# Side-chain swaps in a minibinder against a DUF402 protein

The target was a DUF402 domain-containing protein from Thermococci.

Target sequence: MSSKIHLIYKRIPNRVLEREDEVLADIGDVVVAKSEFSGMLAPLFVNGVKVVDNGYKMVYFAFIGRNYDILKVYDEKGYFKGLYVDVLAYTKRYGDTIEMLDLFLDIFVFPSGEAFLLDEDELEMALNYRLIDKKTFDFAYSVANEILEKLKRGEFPQEIVWKYEWRD

Starting binder sequence: EARRQTLSYTFENSDGDVDITVEVIYYDDGYTLRIYLDGEFEGEFFIPFSADELSDDEIKLLARIFLKKRRFFRRRR

The predicted pose of the binder on its target:
Amino acid sequence: MSSKIHLIYKRIPNRVLEREDEVLADIGDVVVAKSEFSGMLAPLFVNGVKVVDNGYKMVYFAFIGRNYDILKVYDEKGYFKGLYVDVLAYTKRYGDTIEMLDLFLDIFVFPSGEAFLLDEDELEMALNYRLIDKKTFDFAYSVANEILEKLKRGEFPQEIVWKYEWRD
Amino acid sequence: EARRQTLSYTFENSDGDVDITVEVIYYDDGYTLRIYLDGEFEGEFFIPFSADELSDDEIKLLARIFLKKRRFFRRRR
């Protein structure tokens, strides 16, 4: 059916993860999909709060040509937990397939608006172990810092993020 | 020939424990980490420079970098 999108998530040095999501909207440069979290080895805690775990739900926002995506996270009971933002080297689309490359850094934004930068240690170690070069390291931070500044000014995320909610 | 180092540890999660085994294989020009979850091969990658024997903490960190983002798979029913 044409209501599905194939996602190819790549992680340095060589991990490739794939899934198919049900499409909620396809507006050219933005694809909105629904999905669930699975395959996590452990829950994610931010500031002592469990924010993501297997079985949690998401409304997923792919922004073609941008350097981030947004996961609108809901727990198993449907309560909104916050926004999970991946920093990406690229988001490319060809047909019903979207490919992206993870750059380690992530941002979690609580419903209150409080934001936390995550996984700086992973990015630092990727540089130290020559899995990325300095240019890539600096780029990942430039993207993350821009998002954090926009959050402070109330300019992130895009309004479309608030127009879609998880629904069974 | 190639020197090997093995570390096994348990990673606790909400769905139960996962046994992780990492085998490090040292070559003249670098080393490879091979990662197993509950005894099944998960993947491997190469670090392209020589090192002294890695500490347990270094091995766990490198394994974490490889394994961390598995959230894109849909649960099967």

All structures and outcomes here were predicted by computation, and none was measured in an experiment.

## E to A at position 42, L to I at position 67

This variant was predicted to bind more weakly than the starting design, which remained the template, the best design so far. Alanine removed binder E42's salt bridge to target R15. Binder L67 had rested against target L41, whereas isoleucine made a backbone hydrogen bond to target R15. Losing either the charge pair or the nonpolar contact could have been responsible.

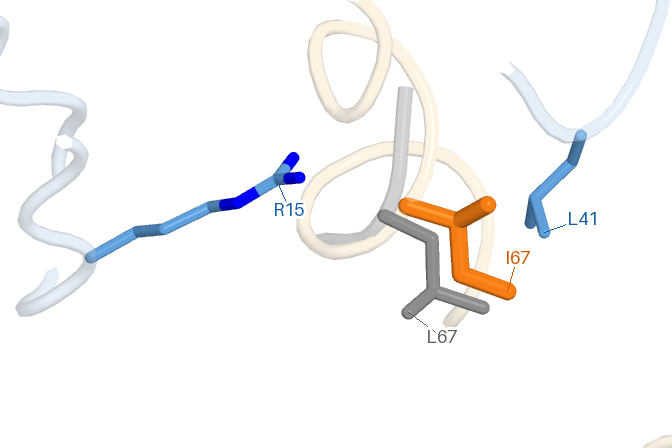
L to I at position 67, with the old side chain gray, the new one orange, and target R15 and L41 blue. Here and below, any dashes link polar atoms that lie close in one sampled model; the text goes by what most predictions agree on, which may be fewer bonds.

## F to Y at position 46, R to Q at position 70, F to N at position 73

Predicted affinity hardly moved, and the template stayed. Glutamine removed binder R70's positive charge from beside target R15 and lay against target M40. Asparagine, however, gave up most of binder F73's contact with target L17, and the new tyrosine only grazed target L131. Reduced repulsion may have offset lost packing.

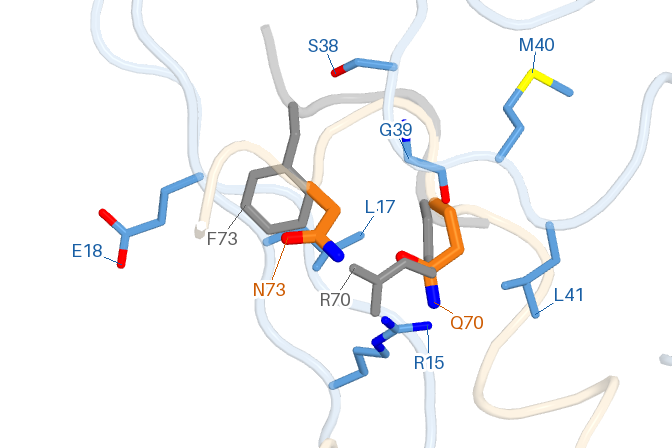
R to Q at position 70 and F to N at position 73, near target R15, L17 and M40.

## I to L at position 47, I to E at position 65, F to Y at position 73

The variant ranked far worse and was dropped. It could not be placed reliably on the target, so only the old contacts offered clues. Binder I47 had touched target Y129 and L131, binder F73 target L17, and binder I65 target F104, E122 and M125. Glutamate at 65 was the likeliest culprit, bringing a negative charge to a largely nonpolar site beside another acid, though it was not tested alone.

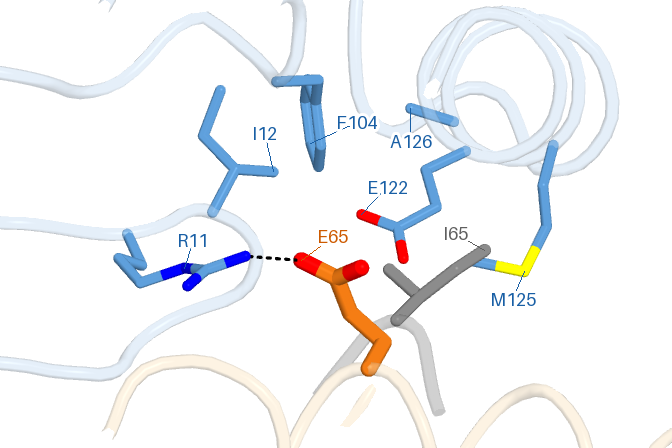
I to E at position 65, with target F104, E122 and M125.

## F to Y at position 49, R to K at position 70, F to Y at position 73

These conservative swaps were predicted to be tolerated, without displacing the template. Binder Y49 kept the ring's contacts with target Y129 and R130 and added a hydrogen bond to the Y129 backbone. Binder K70 and Y73 only brushed the target. The extra hydrogen bond brought no net benefit in this combination.

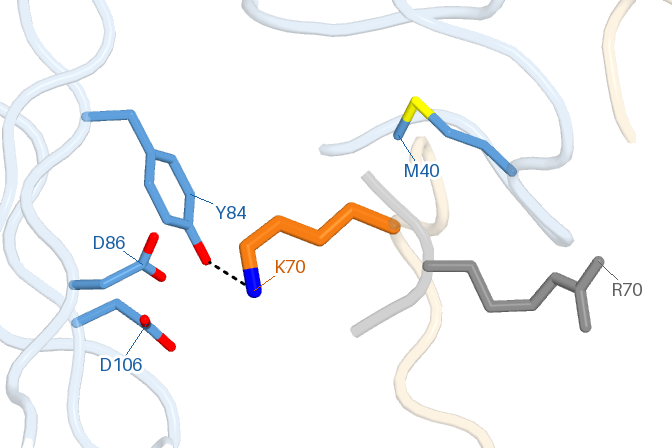
R to K at position 70 near target M40, Y84 and D106, with the old binder overlaid on the new pose.

## E to Y at position 12, E to Y at position 42, K to H at position 68

The prediction came out about level, leaving the template in place. Binder Y42 replaced the salt bridge to target R15 with a hydrogen bond and packing, plausibly a fair substitute. Binder H68 stayed against target R11 but lost lysine's salt bridges to target D119 and E122. Binder position 12 remained peripheral.

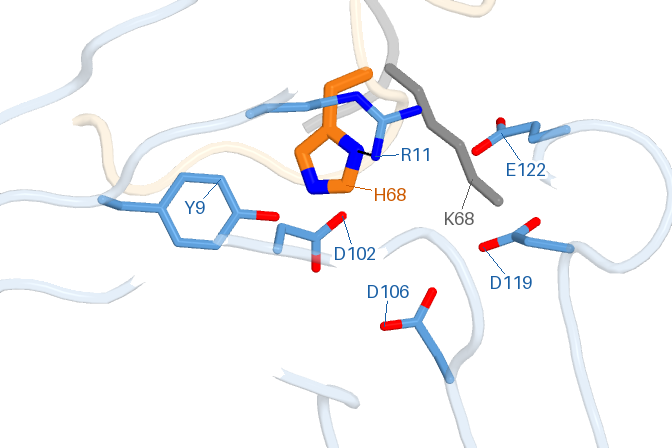
K to H at position 68, with target R11, D119 and E122.

## L to M at position 37, R to I at position 75

This pair ranked about the same as the template and was not kept. Methionine, on the binder's third strand, made fuller contact with target L41. Isoleucine lay against target E18 and E20, where arginine had found no lasting partner. Meanwhile binder F73 lost its packing on target L17, perhaps cancelling these gains.

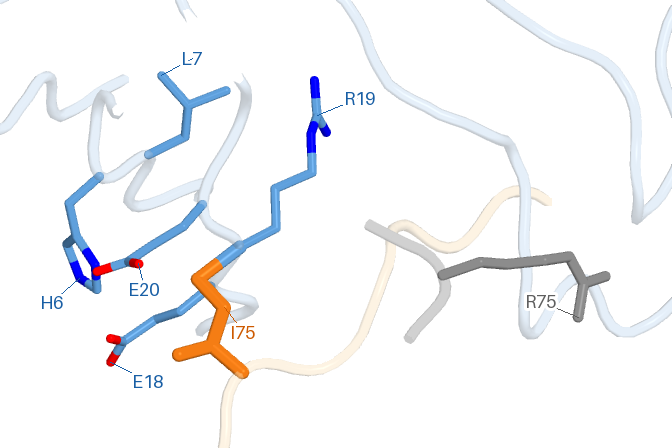
R to I at position 75 near target E18 and E20, with the old binder overlaid on the new pose.

## F to L at position 11, R to K at position 64

Predicted binding was essentially unchanged, so the template stood. Binder F11 had covered target L41 and A42, while leucine scarcely reached L41. On the binder's helix, lysine kept arginine's salt bridge to target E122 but not to D121. Neither lost contact appeared essential.

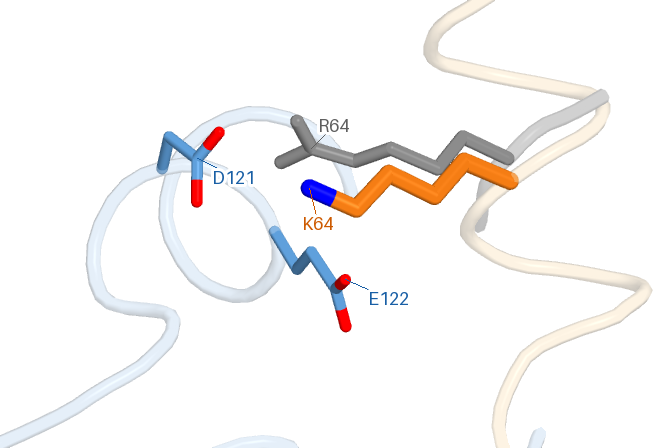
R to K at position 64, with target D121 and E122.

## I to V at position 47, E to K at position 58, I to V at position 65

Predicted affinity fell, and the swaps were discarded. Binder V47, a carbon smaller than isoleucine, largely withdrew from target Y129 and L131. Binder K58 still touched Y129 but lacked glutamate's hydrogen bond to it. Since binder V65 retained isoleucine's partners, a poorer fit around target Y129 seemed the likelier cause.

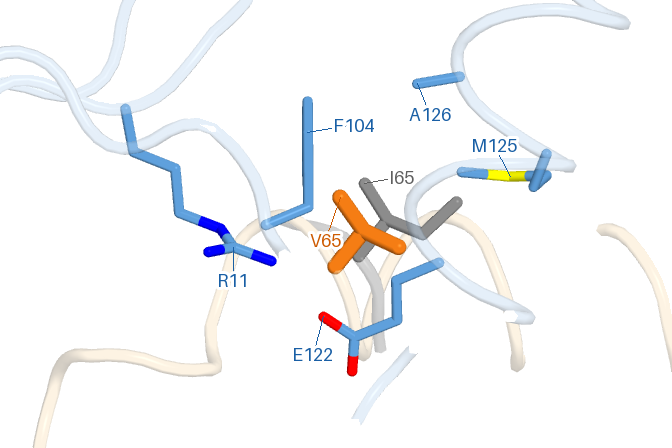
I to V at position 65, with target R11, F104, E122 and M125.

## N to K at position 13, I to Y at position 65

This variant came out behind in the prediction and was set aside. Lysine lost binder N13's hydrogen bond to the backbone of target L41, and neighboring binder S14 lost its bond to target D53. Binder Y65 added contacts with target R11 and I12, but the backbone hydrogen bond between binder E44 and target N14 disappeared. Either a disturbed loop or the bulkier ring could have explained the decline.

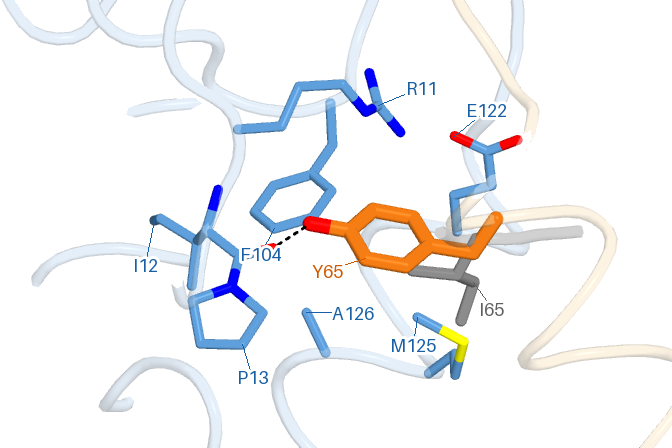
I to Y at position 65, with target R11, I12, F104 and M125.

## F to M at position 11, E to T at position 12

This variant was predicted to bind more tightly and became the template. On the binder's first strand, methionine kept phenylalanine's contact with target L41 but not A42, while threonine only skimmed target L41, A42 and P43. These contacts did not explain the gain. A flexible side chain at 11 or threonine's preference for strands might have helped.

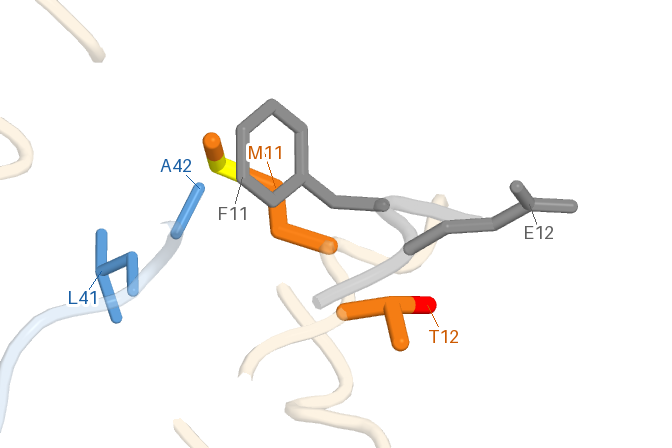
F to M at position 11 and E to T at position 12, with target L41 and A42.

## K to Y at position 69, R to G at position 71

Against the new template, the variant ranked about equally and was not adopted. In that template's model, binder K69 formed a backbone-to-backbone hydrogen bond with target L41 instead of its earlier salt bridges. Tyrosine lost this bond and only grazed target M40, L41 and A42. Binder R71 had made little contact, so glycine probably sacrificed little.

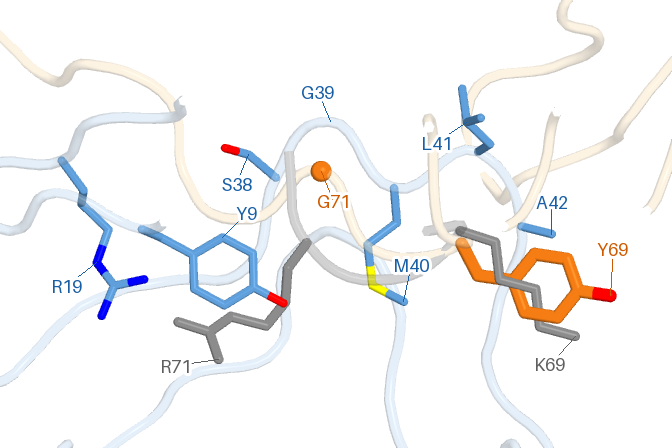
K to Y at position 69 and R to G at position 71, near target S38, M40 and L41.

## L to F at position 62, F to L at position 66

Together these helix swaps were predicted to be damaging, and the template was retained. Binder F62 reached target M125 as well as Y129, and binder L66 still lay against target R15. Nearby, however, binder I65 left target F104, and binder L67 lost the backbone hydrogen bond it had made to R15 in the template. Leucine may have matched arginine's flat charged group less well than an aromatic ring did.

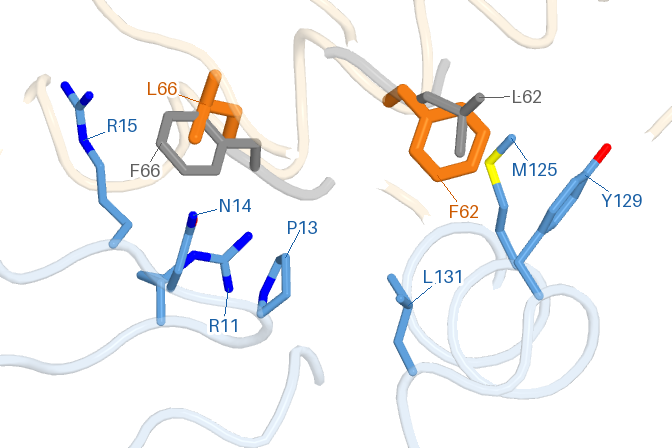
L to F at position 62 and F to L at position 66, with target R15, M125 and Y129.

## N to D at position 13, E to K at position 58, L to M at position 67

The variant came out far behind in the prediction and was rejected. No dependable model of its complex emerged. In the template, binder N13 had hydrogen-bonded to the backbone of target M40, binder L67 had engaged target R15 and L41, and binder E58 had hardly met target Y129. Aspartate lacks asparagine's side-chain hydrogen-bond donor, a possible cause that could not be separated from the other swaps.

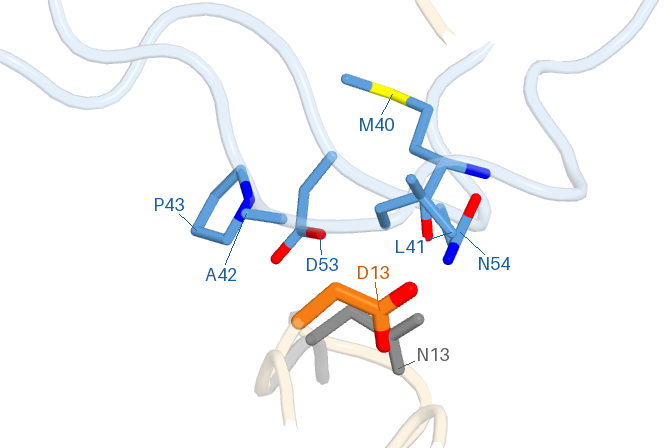
N to D at position 13 near target M40, L41 and D53, with the variant overlaid on the template's pose.

## N to E at position 13, R to L at position 74

Predicted affinity fell sharply, and neither swap was kept. Binder E13 rested on target L41 and A42 but lost the hydrogen bond to target M40. Binder L74 gained packing against target L17. Suspicion therefore fell mainly on glutamate, whose charged side chain cannot donate a hydrogen bond to a backbone carbonyl.

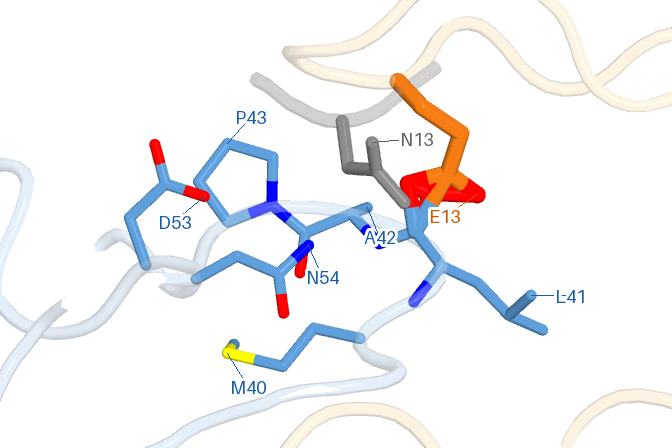
N to E at position 13, with target M40, L41 and A42.

## N to F at position 13, I to Y at position 65, R to M at position 76

This combination was predicted to bind much more weakly, so the template held. Its placement on the target was too uncertain to interpret. Phenylalanine could not have supplied binder N13's hydrogen bond, and tyrosine may have crowded binder I65's site against target F104 and M125. Binder R76 had no stable contact to lose.

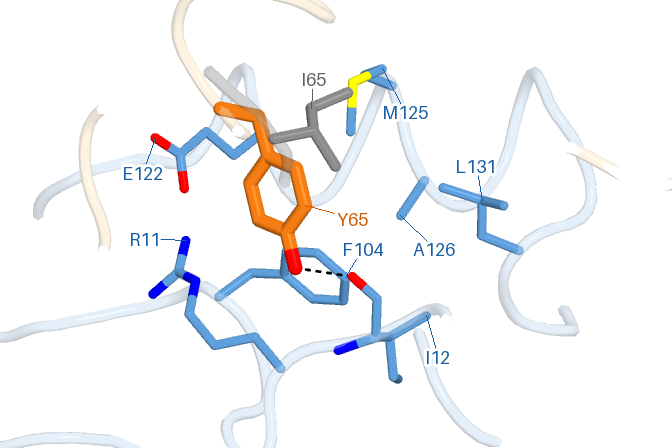
I to Y at position 65, with target R11, F104 and M125.

## L to F at position 62, K to Y at position 69, R to H at position 70

Predicted affinity rose, and all three swaps entered the template. Binder F62 again spanned target M125 and Y129. Binder R70 had bonded to target Y84 and D106, whereas histidine made only glancing contacts. Binder Y69 gave up lysine's backbone bond to target L41, settled against target M40, L44 and Y84, and hydrogen-bonded to target Y84, D106 and D119.

Tyrosine at 69 had brought no gain in the earlier variant that retained R70, so removing arginine may have freed this site for the ring. No variant isolated that effect.

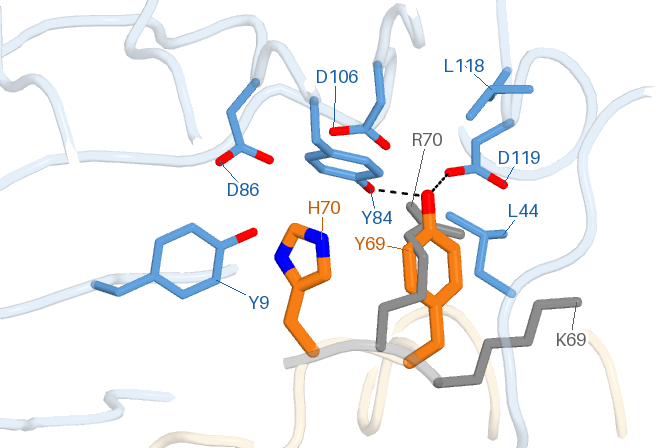
K to Y at position 69 and R to H at position 70, with target L44, Y84, D106 and D119.

## The final design and what the target favored

That last variant was the best overall and ranked far better than the start, with a confidently predicted interface. It carried F to M at position 11, E to T at position 12, L to F at position 62, K to Y at position 69 and R to H at position 70.

Final binder sequence: EARRQTLSYTMTNSDGDVDITVEVIYYDDGYTLRIYLDGEFEGEFFIPFSADELSDDEIKLFARIFLKYHRFFRRRR

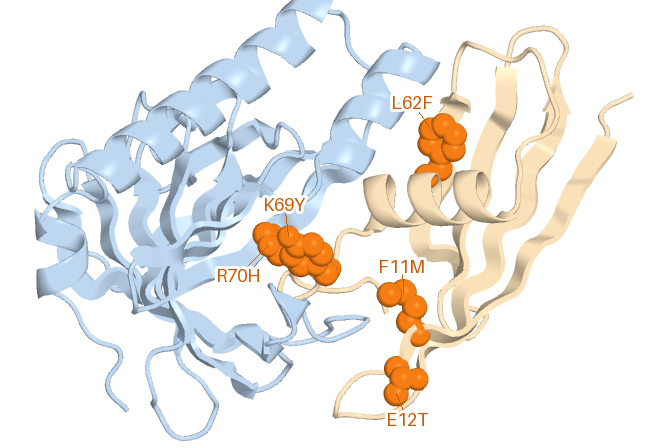
The final complex, with the target pale blue, the binder pale orange and side chains changed from the start as orange spheres.

The predictions favored nonpolar binder side chains over the target's helical M125 and Y129 patch and nearby F104, supplied by I47, F49, L61, F62 and I65. Binder M11 and L67 covered target L41. Target R15 suited a polar partner at binder position 42 and, apparently, an aromatic ring at 66. Binder R64 and K68 paired with target acids, although some of those salt bridges were dispensable.

In the binder's loops, the predictions favored asparagine at 13 for its bond to the target backbone, and tyrosine at 69 when accompanied by F62 and H70. Every variant replacing N13 ranked worse. Other changes to avoid were charge or extra bulk at 65, a smaller side chain at 47, lysine at 58 and alanine at 42. Because swaps always came in groups, each of these preferences remained an inference.